Nanobody design against an Aphidinae DUF4806 domain-containing protein

Target sequence: MDNRSNSAFPQPKLPASLVDLLPINSNKTLYAVESLLQVEGCIKNKEELVKDFLLLKIGNRHNSLNSAVTAIFDLCFERSYASIFSYHGKTKKSFKALGIFQVMQDTLSGRVNSPQDTDTITKVIINILKHAKK

Starting nanobody, numbered sequentially along the chain: QVQLVESGGGLVQAGGSLRLSCGASGTSVSNLILGWYRQASGKQRELVASIILDDIILYADSVKGRFTISRDNAKNTVYLQMNSLKPEDTAVYYCKALDTSTVDGGLYWGQGTQVTVSS

Folding the sequences together gives this model.
Amino acid sequence: MDNRSNSAFPQPKLPASLVDLLPINSNKTLYAVESLLQVEGCIKNKEELVKDFLLLKIGNRHNSLNSAVTAIFDLCFERSYASIFSYHGKTKKSFKALGIFQVMQDTLSGRVNSPQDTDTITKVIINILKHAKK
Amino acid sequence: QVQLVESGGGLVQAGGSLRLSCGASGTSVSNLILGWYRQASGKQRELVASIILDDIILYADSVKGRFTISRDNAKNTVYLQMNSLKPEDTAVYYCKALDTSTVDGGLYWGQGTQVTVSS
Repeated sequence: MDNRSNSAFPQPKLPASLVDLLPINSNKTLYAVESLLQVEGCIKNKEELVKDFLLLKIGNRHNSLNSAVTAIFDLCFERSYASIFSYHGKTKKSFKALGIFQVMQDTLSGRVNSPQDTDTITKVIINILKHAKK
Repeated sequence: QVQLVESGGGLVQAGGSLRLSCGASGTSVSNLILGWYRQASGKQRELVASIILDDIILYADSVKGRFTISRDNAKNTVYLQMNSLKPEDTAVYYCKALDTSTVDGGLYWGQGTQVTVSS
């Protein structure tokens, strides 16, 4: 069976098809997620859809910002694949430029009360990326 | 290294049909996230249709039900079947490919093919 859309194949429900790609574990899934997050005019706000999934999954279970950032990272990425990134992208692919990272930050925004909290998010991500070898 | 060549554009009456083709070389279309974009005079380039994965296909709301994107792996080609064409579909249509075979990815555009729909 070819996978052409002429088979009347229904459009996937965006929340299900986007969240079914998580955690990102390959170049294909990375670029698929990033492409779906960049879609304009097709459906609801992409940020709201992924944010609602991430908020549901972490719930109230994380008492520290560090724990919440770590949990959200692991929902979005497999650590072994994440070794392809550096935060600023100087030597590796830029993590901070990713659309999914913007969604992670939006998900965490309710836990950010000061500039130090924003700095903590960045430091946790940098540390995770440095130790992503497996 | 990846090259995209569009064809199939032209002048057509409103209500008519066209099929655009985008031939890819330098890699298999199975390694590519493929899409069609269009740019009307004086407007920003906009997504028309995309094959993200084998069965994740997106359409702009303005073309749903009228346009169909498809891929033929044996011919290394992606198509856009455009039916029930309207004057507002007039634009240059571009094929876009994102190469998923490398970490850095490559973004490639064809040179475009003009579609003109007369009333």

All structures and changes in binding here are predicted, not measured.

1. Does L53->Q/D55->V/T100->N give stronger binding than the starting nanobody, the first incumbent?

Prediction: No, binding weakens greatly. Originally, binder L53 in CDR2 rests on target A32, T100 in CDR3 meets target K28 and Y31, and D55 has no lasting contact. The variant cannot be placed reliably. Polar amides may suit those contacts poorly, but no change is isolated.

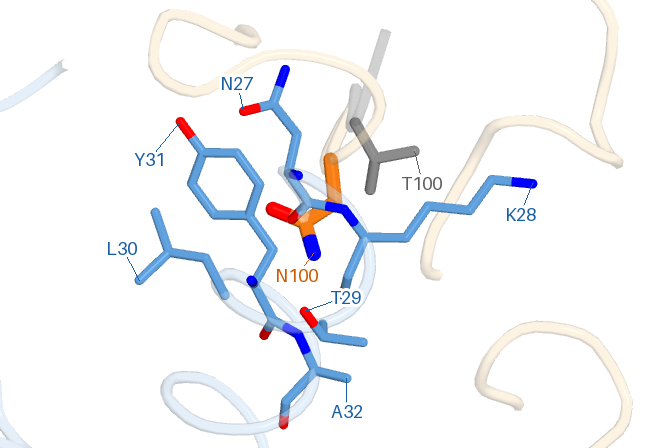
T100->N laid onto the earlier pose near target K28 and Y31, with the old side chain gray, the new one orange and target residues blue. The close-ups each come from a single predicted structure, whose polar contacts are dashed; a bond that most other predictions lack is treated as absent in the text.

2. Does D55->G/I56->L hurt binding to the target?

Prediction: No, it is essentially neutral, and the incumbent stays. Binder position 55 remains free of stable contacts, while L56 lies against target S17 as isoleucine does. Exchanging similar hydrophobic side chains plausibly preserves the fit.

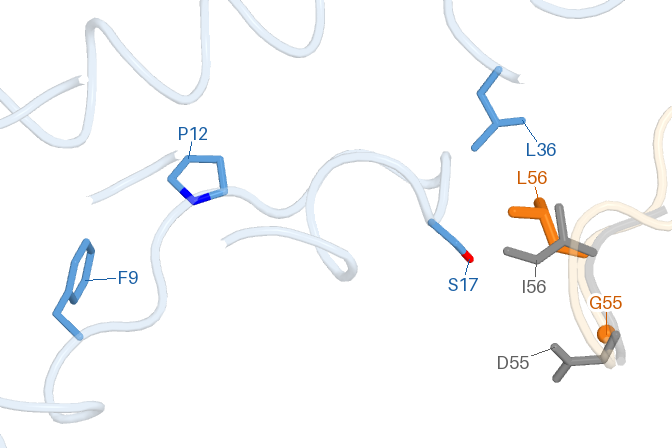
I56->L/D55->G with target F9, P12, S17 and L36.

3. Is this binder improved by Y59->N/V103->I/G105->N?

Prediction: It appears not; binding worsens sharply. In the incumbent, binder Y59 grazes target C42, V103 and G105 make backbone hydrogen bonds to target Y31, and V103 also contacts target I84 and K93. No dependable pose emerges for the variant. Larger side chains might disturb this stretch of CDR3, though Y59->N could also contribute.

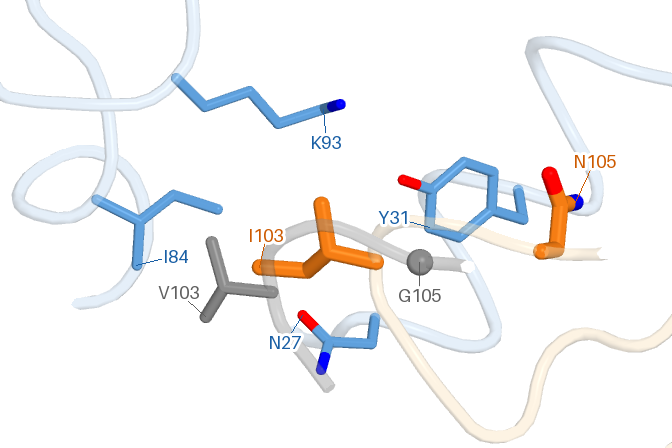
V103->I/G105->N with target Y31, I84 and K93.

4. How does T100->F affect the thermodynamic favourability of binding?

Prediction: It goes up, and this design becomes the incumbent. Binder F100 keeps threonine's partners, target K28 and Y31, while the pose shifts and binder L53 also reaches K28. An aromatic ring probably covers the tyrosine and the lysine's hydrocarbon stem more fully than threonine can.

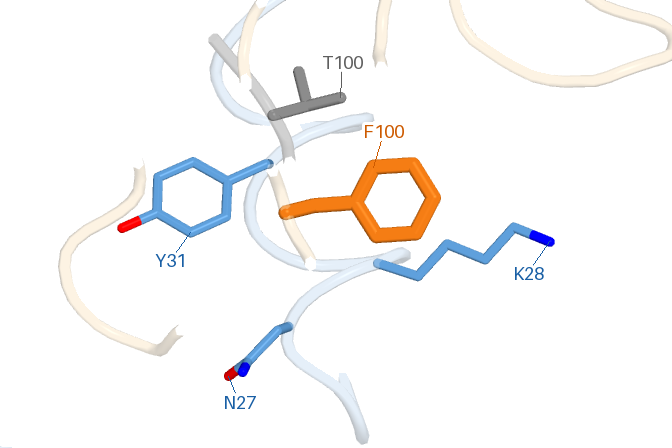
T100->F with target N27, K28 and Y31.

5. Does L53->V/F100->I give stronger binding than the incumbent?

Prediction: No, binding is far weaker. Binder V53 still meets target K28 and A32, and I100 still meets K28 and Y31. The shifted pose even adds a salt bridge from binder D54 to K28 and contact between binder L58 and target C42. These contacts do not explain the drop; smaller side chains may fill the space less well.

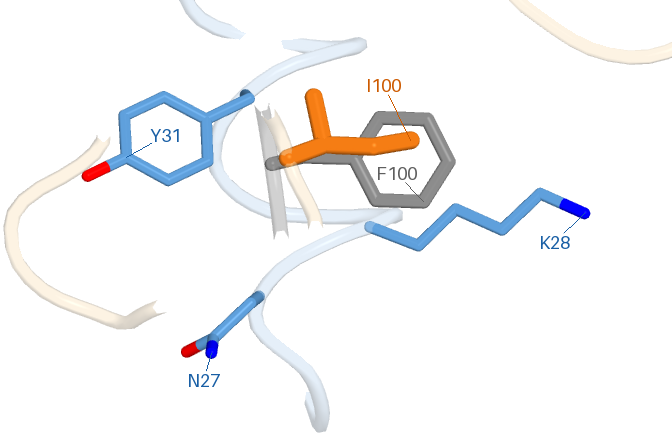
F100->I with target N27, K28 and Y31.

6. Does Y59->N/L98->N hurt binding to the target?

Prediction: Yes, binding suffers badly. Binder L98 in CDR3 leans on target Y31, whereas N98 holds no stable contact. As the pose moves, binder N59 brushes target G41 and C42, which the incumbent's tyrosine does not, and binder L58 reaches C42. Losing hydrophobic cover on Y31 is a likely cost, though not separately tested.

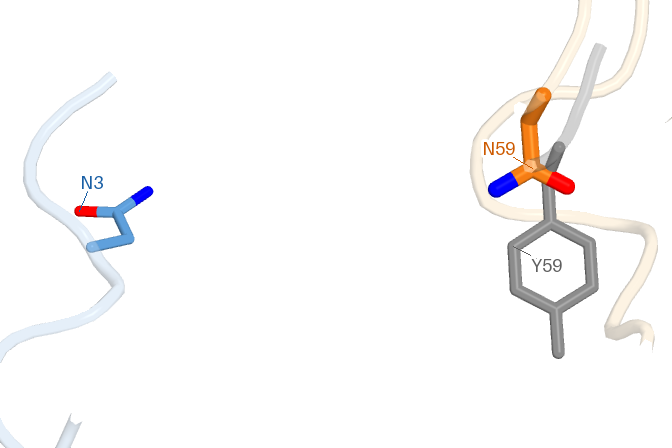
Y59->N with target N3.

7. Is this binder improved by L53->V/L98->I/D104->E?

Prediction: It appears so, and all three changes enter the incumbent. In a shifted pose, binder V53 keeps target K28 but leaves A32, I98 preserves the packing on target Y31, and E104 preserves the backbone hydrogen bond to it. Nothing here clearly explains the gain. Valine is evidently tolerable at 53, which casts suspicion on F100->I in design 5.

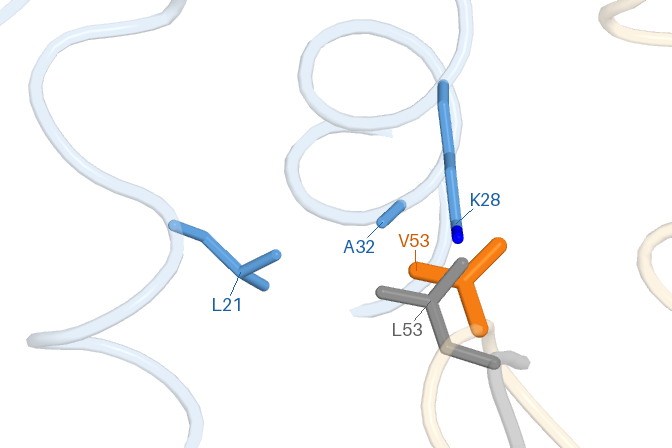
L53->V with target L21, K28 and A32.

8. How does I56->R affect the thermodynamic favourability of binding?

Prediction: It goes down, so I56 stays. In the incumbent, this CDR2 residue nestles against target S17, L21 and L36. Arginine trades those contacts for a salt bridge with target D20; binder L58 also loses target V39, while binder I33 gains target A32. The charge pair apparently cannot repay the lost hydrophobic packing.

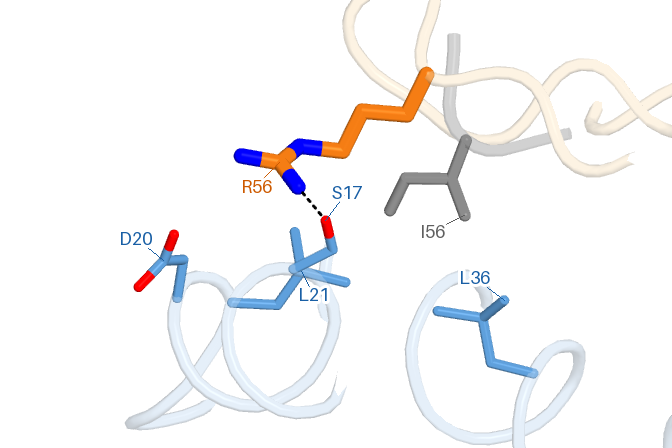
I56->R with target S17, D20, L21 and L36.

9. Does F100->Y give stronger binding than the incumbent?

Prediction: No; binding roughly matches, and F100 is retained. Both binder rings lie against target N27, K28 and Y31, and Y100 adds a backbone hydrogen bond to N27. The shared ring seems to matter more than the extra hydroxyl or bond.

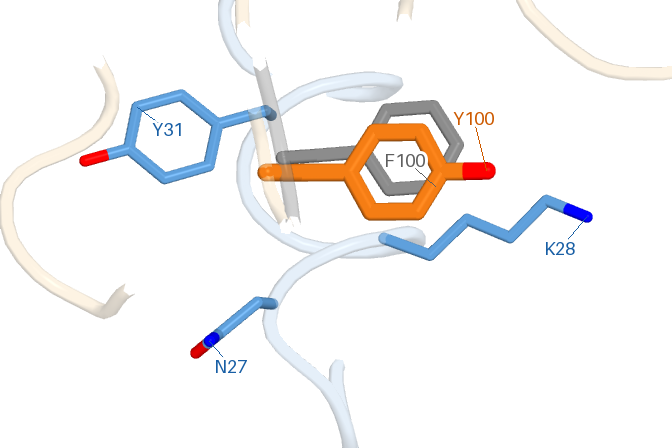
F100->Y with target N27, K28 and Y31.

10. Does I56->T/T102->D hurt binding to the target?

Prediction: Yes, binding suffers heavily. The incumbent's I56 contacts target S17, L21 and L36, while its T102 in CDR3 only skims target N27 and Y31. The variant's placement is too uncertain to assign contacts. Threonine offers the leucines less hydrophobic surface, but the added charge at 102 may share the blame.

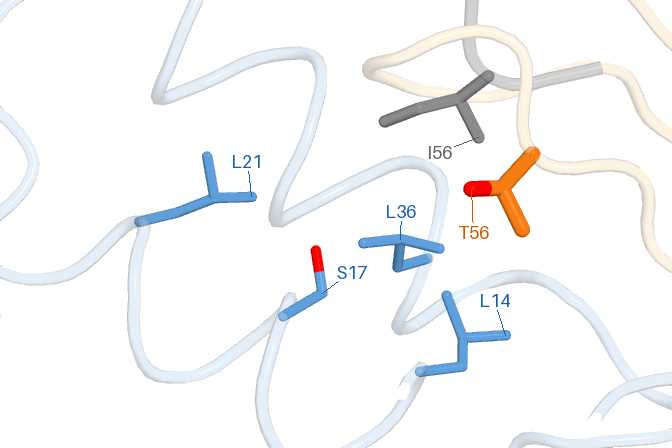
I56->T with target L14, S17, L21 and L36.

11. Is this binder improved by V53->D?

Prediction: It appears not; binding worsens, and V53 stays. Aspartate replaces valine's packing against target K28 with a salt bridge. The pose shifts, and although binder I33 gains target A32, binder I52 loses target L36 and I56 loses both S17 and L36. The charge pair seems to come at the expense of neighbouring CDR2 packing.

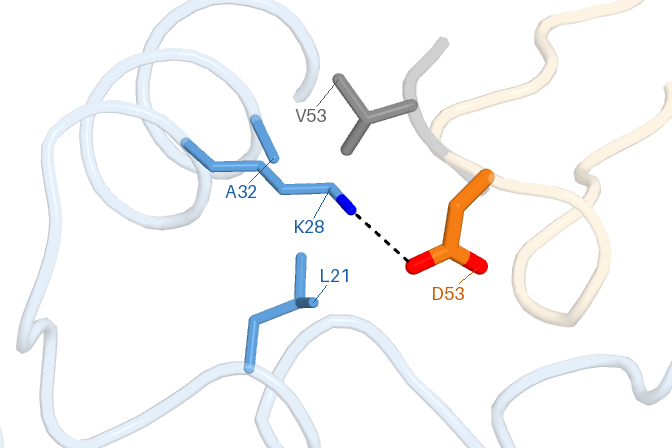
V53->D with target L21, K28 and A32.

12. How does V53->L/L58->E/E104->D affect the thermodynamic favourability of binding?

Prediction: It goes down, leaving the incumbent in place. Binder L53 adds target A32 to its K28 contact, and D104 keeps the backbone bond to target Y31; both restore starting residues. Binder L58 spans target L36, V39 and I43, but glutamate retains only L36 and forms a salt bridge with target K46. Uncovering that hydrophobic patch plausibly costs binding, although the reversions may too.

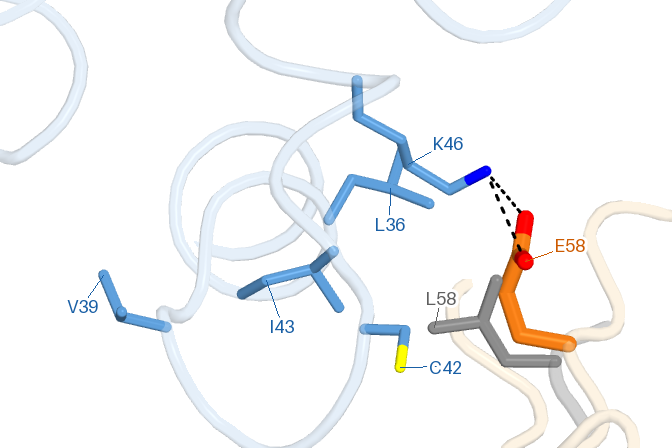
L58->E with target L36, V39, I43 and K46.

13. Does I56->R/F100->L/T102->K give stronger binding than the incumbent?

Prediction: No, binding weakens markedly, and no trustworthy pose results. The changes remove the binder's isoleucine from target S17, L21 and L36 and its ring from target N27, K28 and Y31, and put a charge at the lightly engaged position 102. I56->R is unfavourable alone; the other two may compound it.

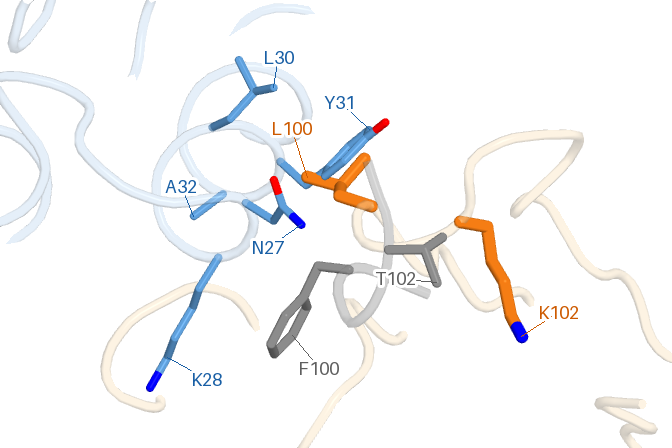
F100->L/T102->K laid onto the earlier pose near target N27, K28 and Y31.

14. Does D55->Y/G106->P hurt binding to the target?

Prediction: No, it actually helps, and both changes join the incumbent. Binder Y55 lightly touches target D20 and L21, where aspartate has no stable partner. Binder V53 gains L21, and I33 gains target A32. Neither residue at 106 holds a contact. Proline may stiffen CDR3, or removing a negative charge near D20 may help; the two effects are not separated.

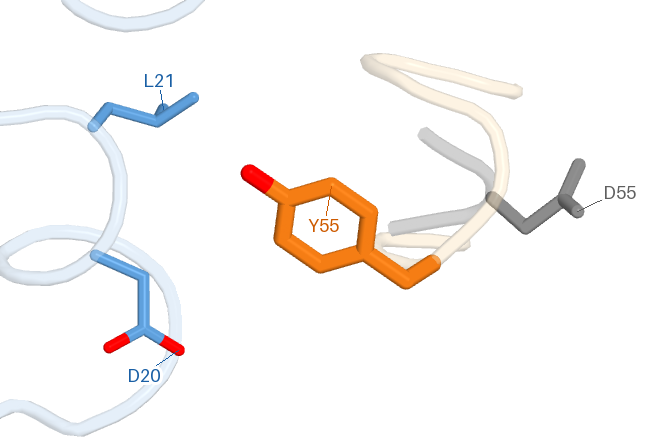
D55->Y with target D20 and L21.

15. Is this binder improved by I56->Y/F100->D?

Prediction: It appears not; binding worsens greatly, and the incumbent stands. Its I56 sits against target S17, L21 and L36, and its F100 covers target N27, K28 and Y31, with a backbone hydrogen bond to N27. The variant has no reliable pose. Tyrosine may crowd the first site, while aspartate offers little nonpolar surface to the second.

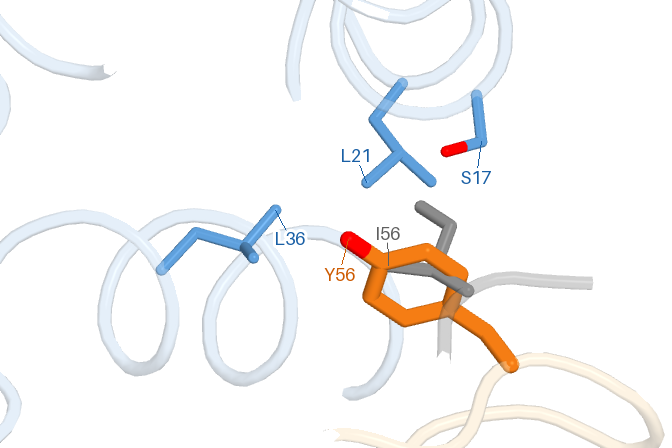
I56->Y with target S17, L21 and L36.

The best overall is design 14, carrying L53->V/D55->Y/L98->I/T100->F/D104->E/G106->P. It is predicted to bind far better than the start, with a confidently modelled interface.

Final sequence: QVQLVESGGGLVQAGGSLRLSCGASGTSVSNLILGWYRQASGKQRELVASIIVDYIILYADSVKGRFTISRDNAKNTVYLQMNSLKPEDTAVYYCKAIDFSTVEGPLYWGQGTQVTVSS

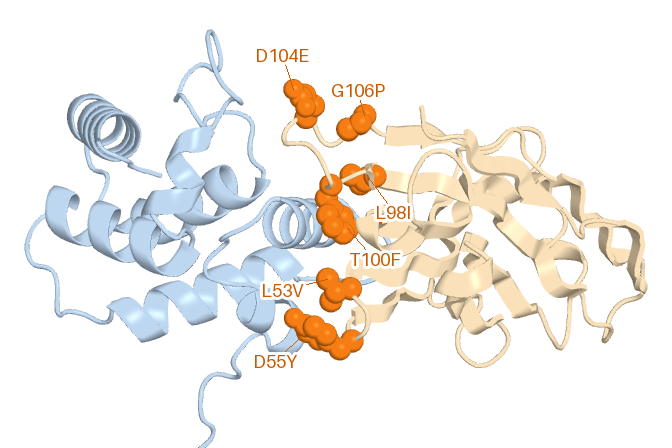
The final complex, with the target pale blue, the binder pale orange and side chains that differ from the start as orange spheres.

For this target, the predictions favor covering helical residue Y31 and its neighbours. The clearest preference is an aromatic ring, phenylalanine or tyrosine, at binder position 100. Hydrophobic I33 and I98 also contact Y31, binder residues 103 to 105 make backbone hydrogen bonds to it, and V103 reaches target I84 and K93.

They also favor aliphatic side chains along CDR2: I52 on target A32 and L36, V53 on L21, I56 on S17, L21 and L36, and L58 on L36, V39 and I43. Framework L47 extends this cover to target V39 and C42. Binder Y55 and P106 are favored as a pair.

Avoid trading this packing for salt bridges: charges at binder positions 53 and 56 weaken predicted binding despite finding partners. A charge at 58, a polar residue at 98, loss of the ring at 100 and added bulk at 103 and 105 also warrant caution, though each is seen only alongside other changes.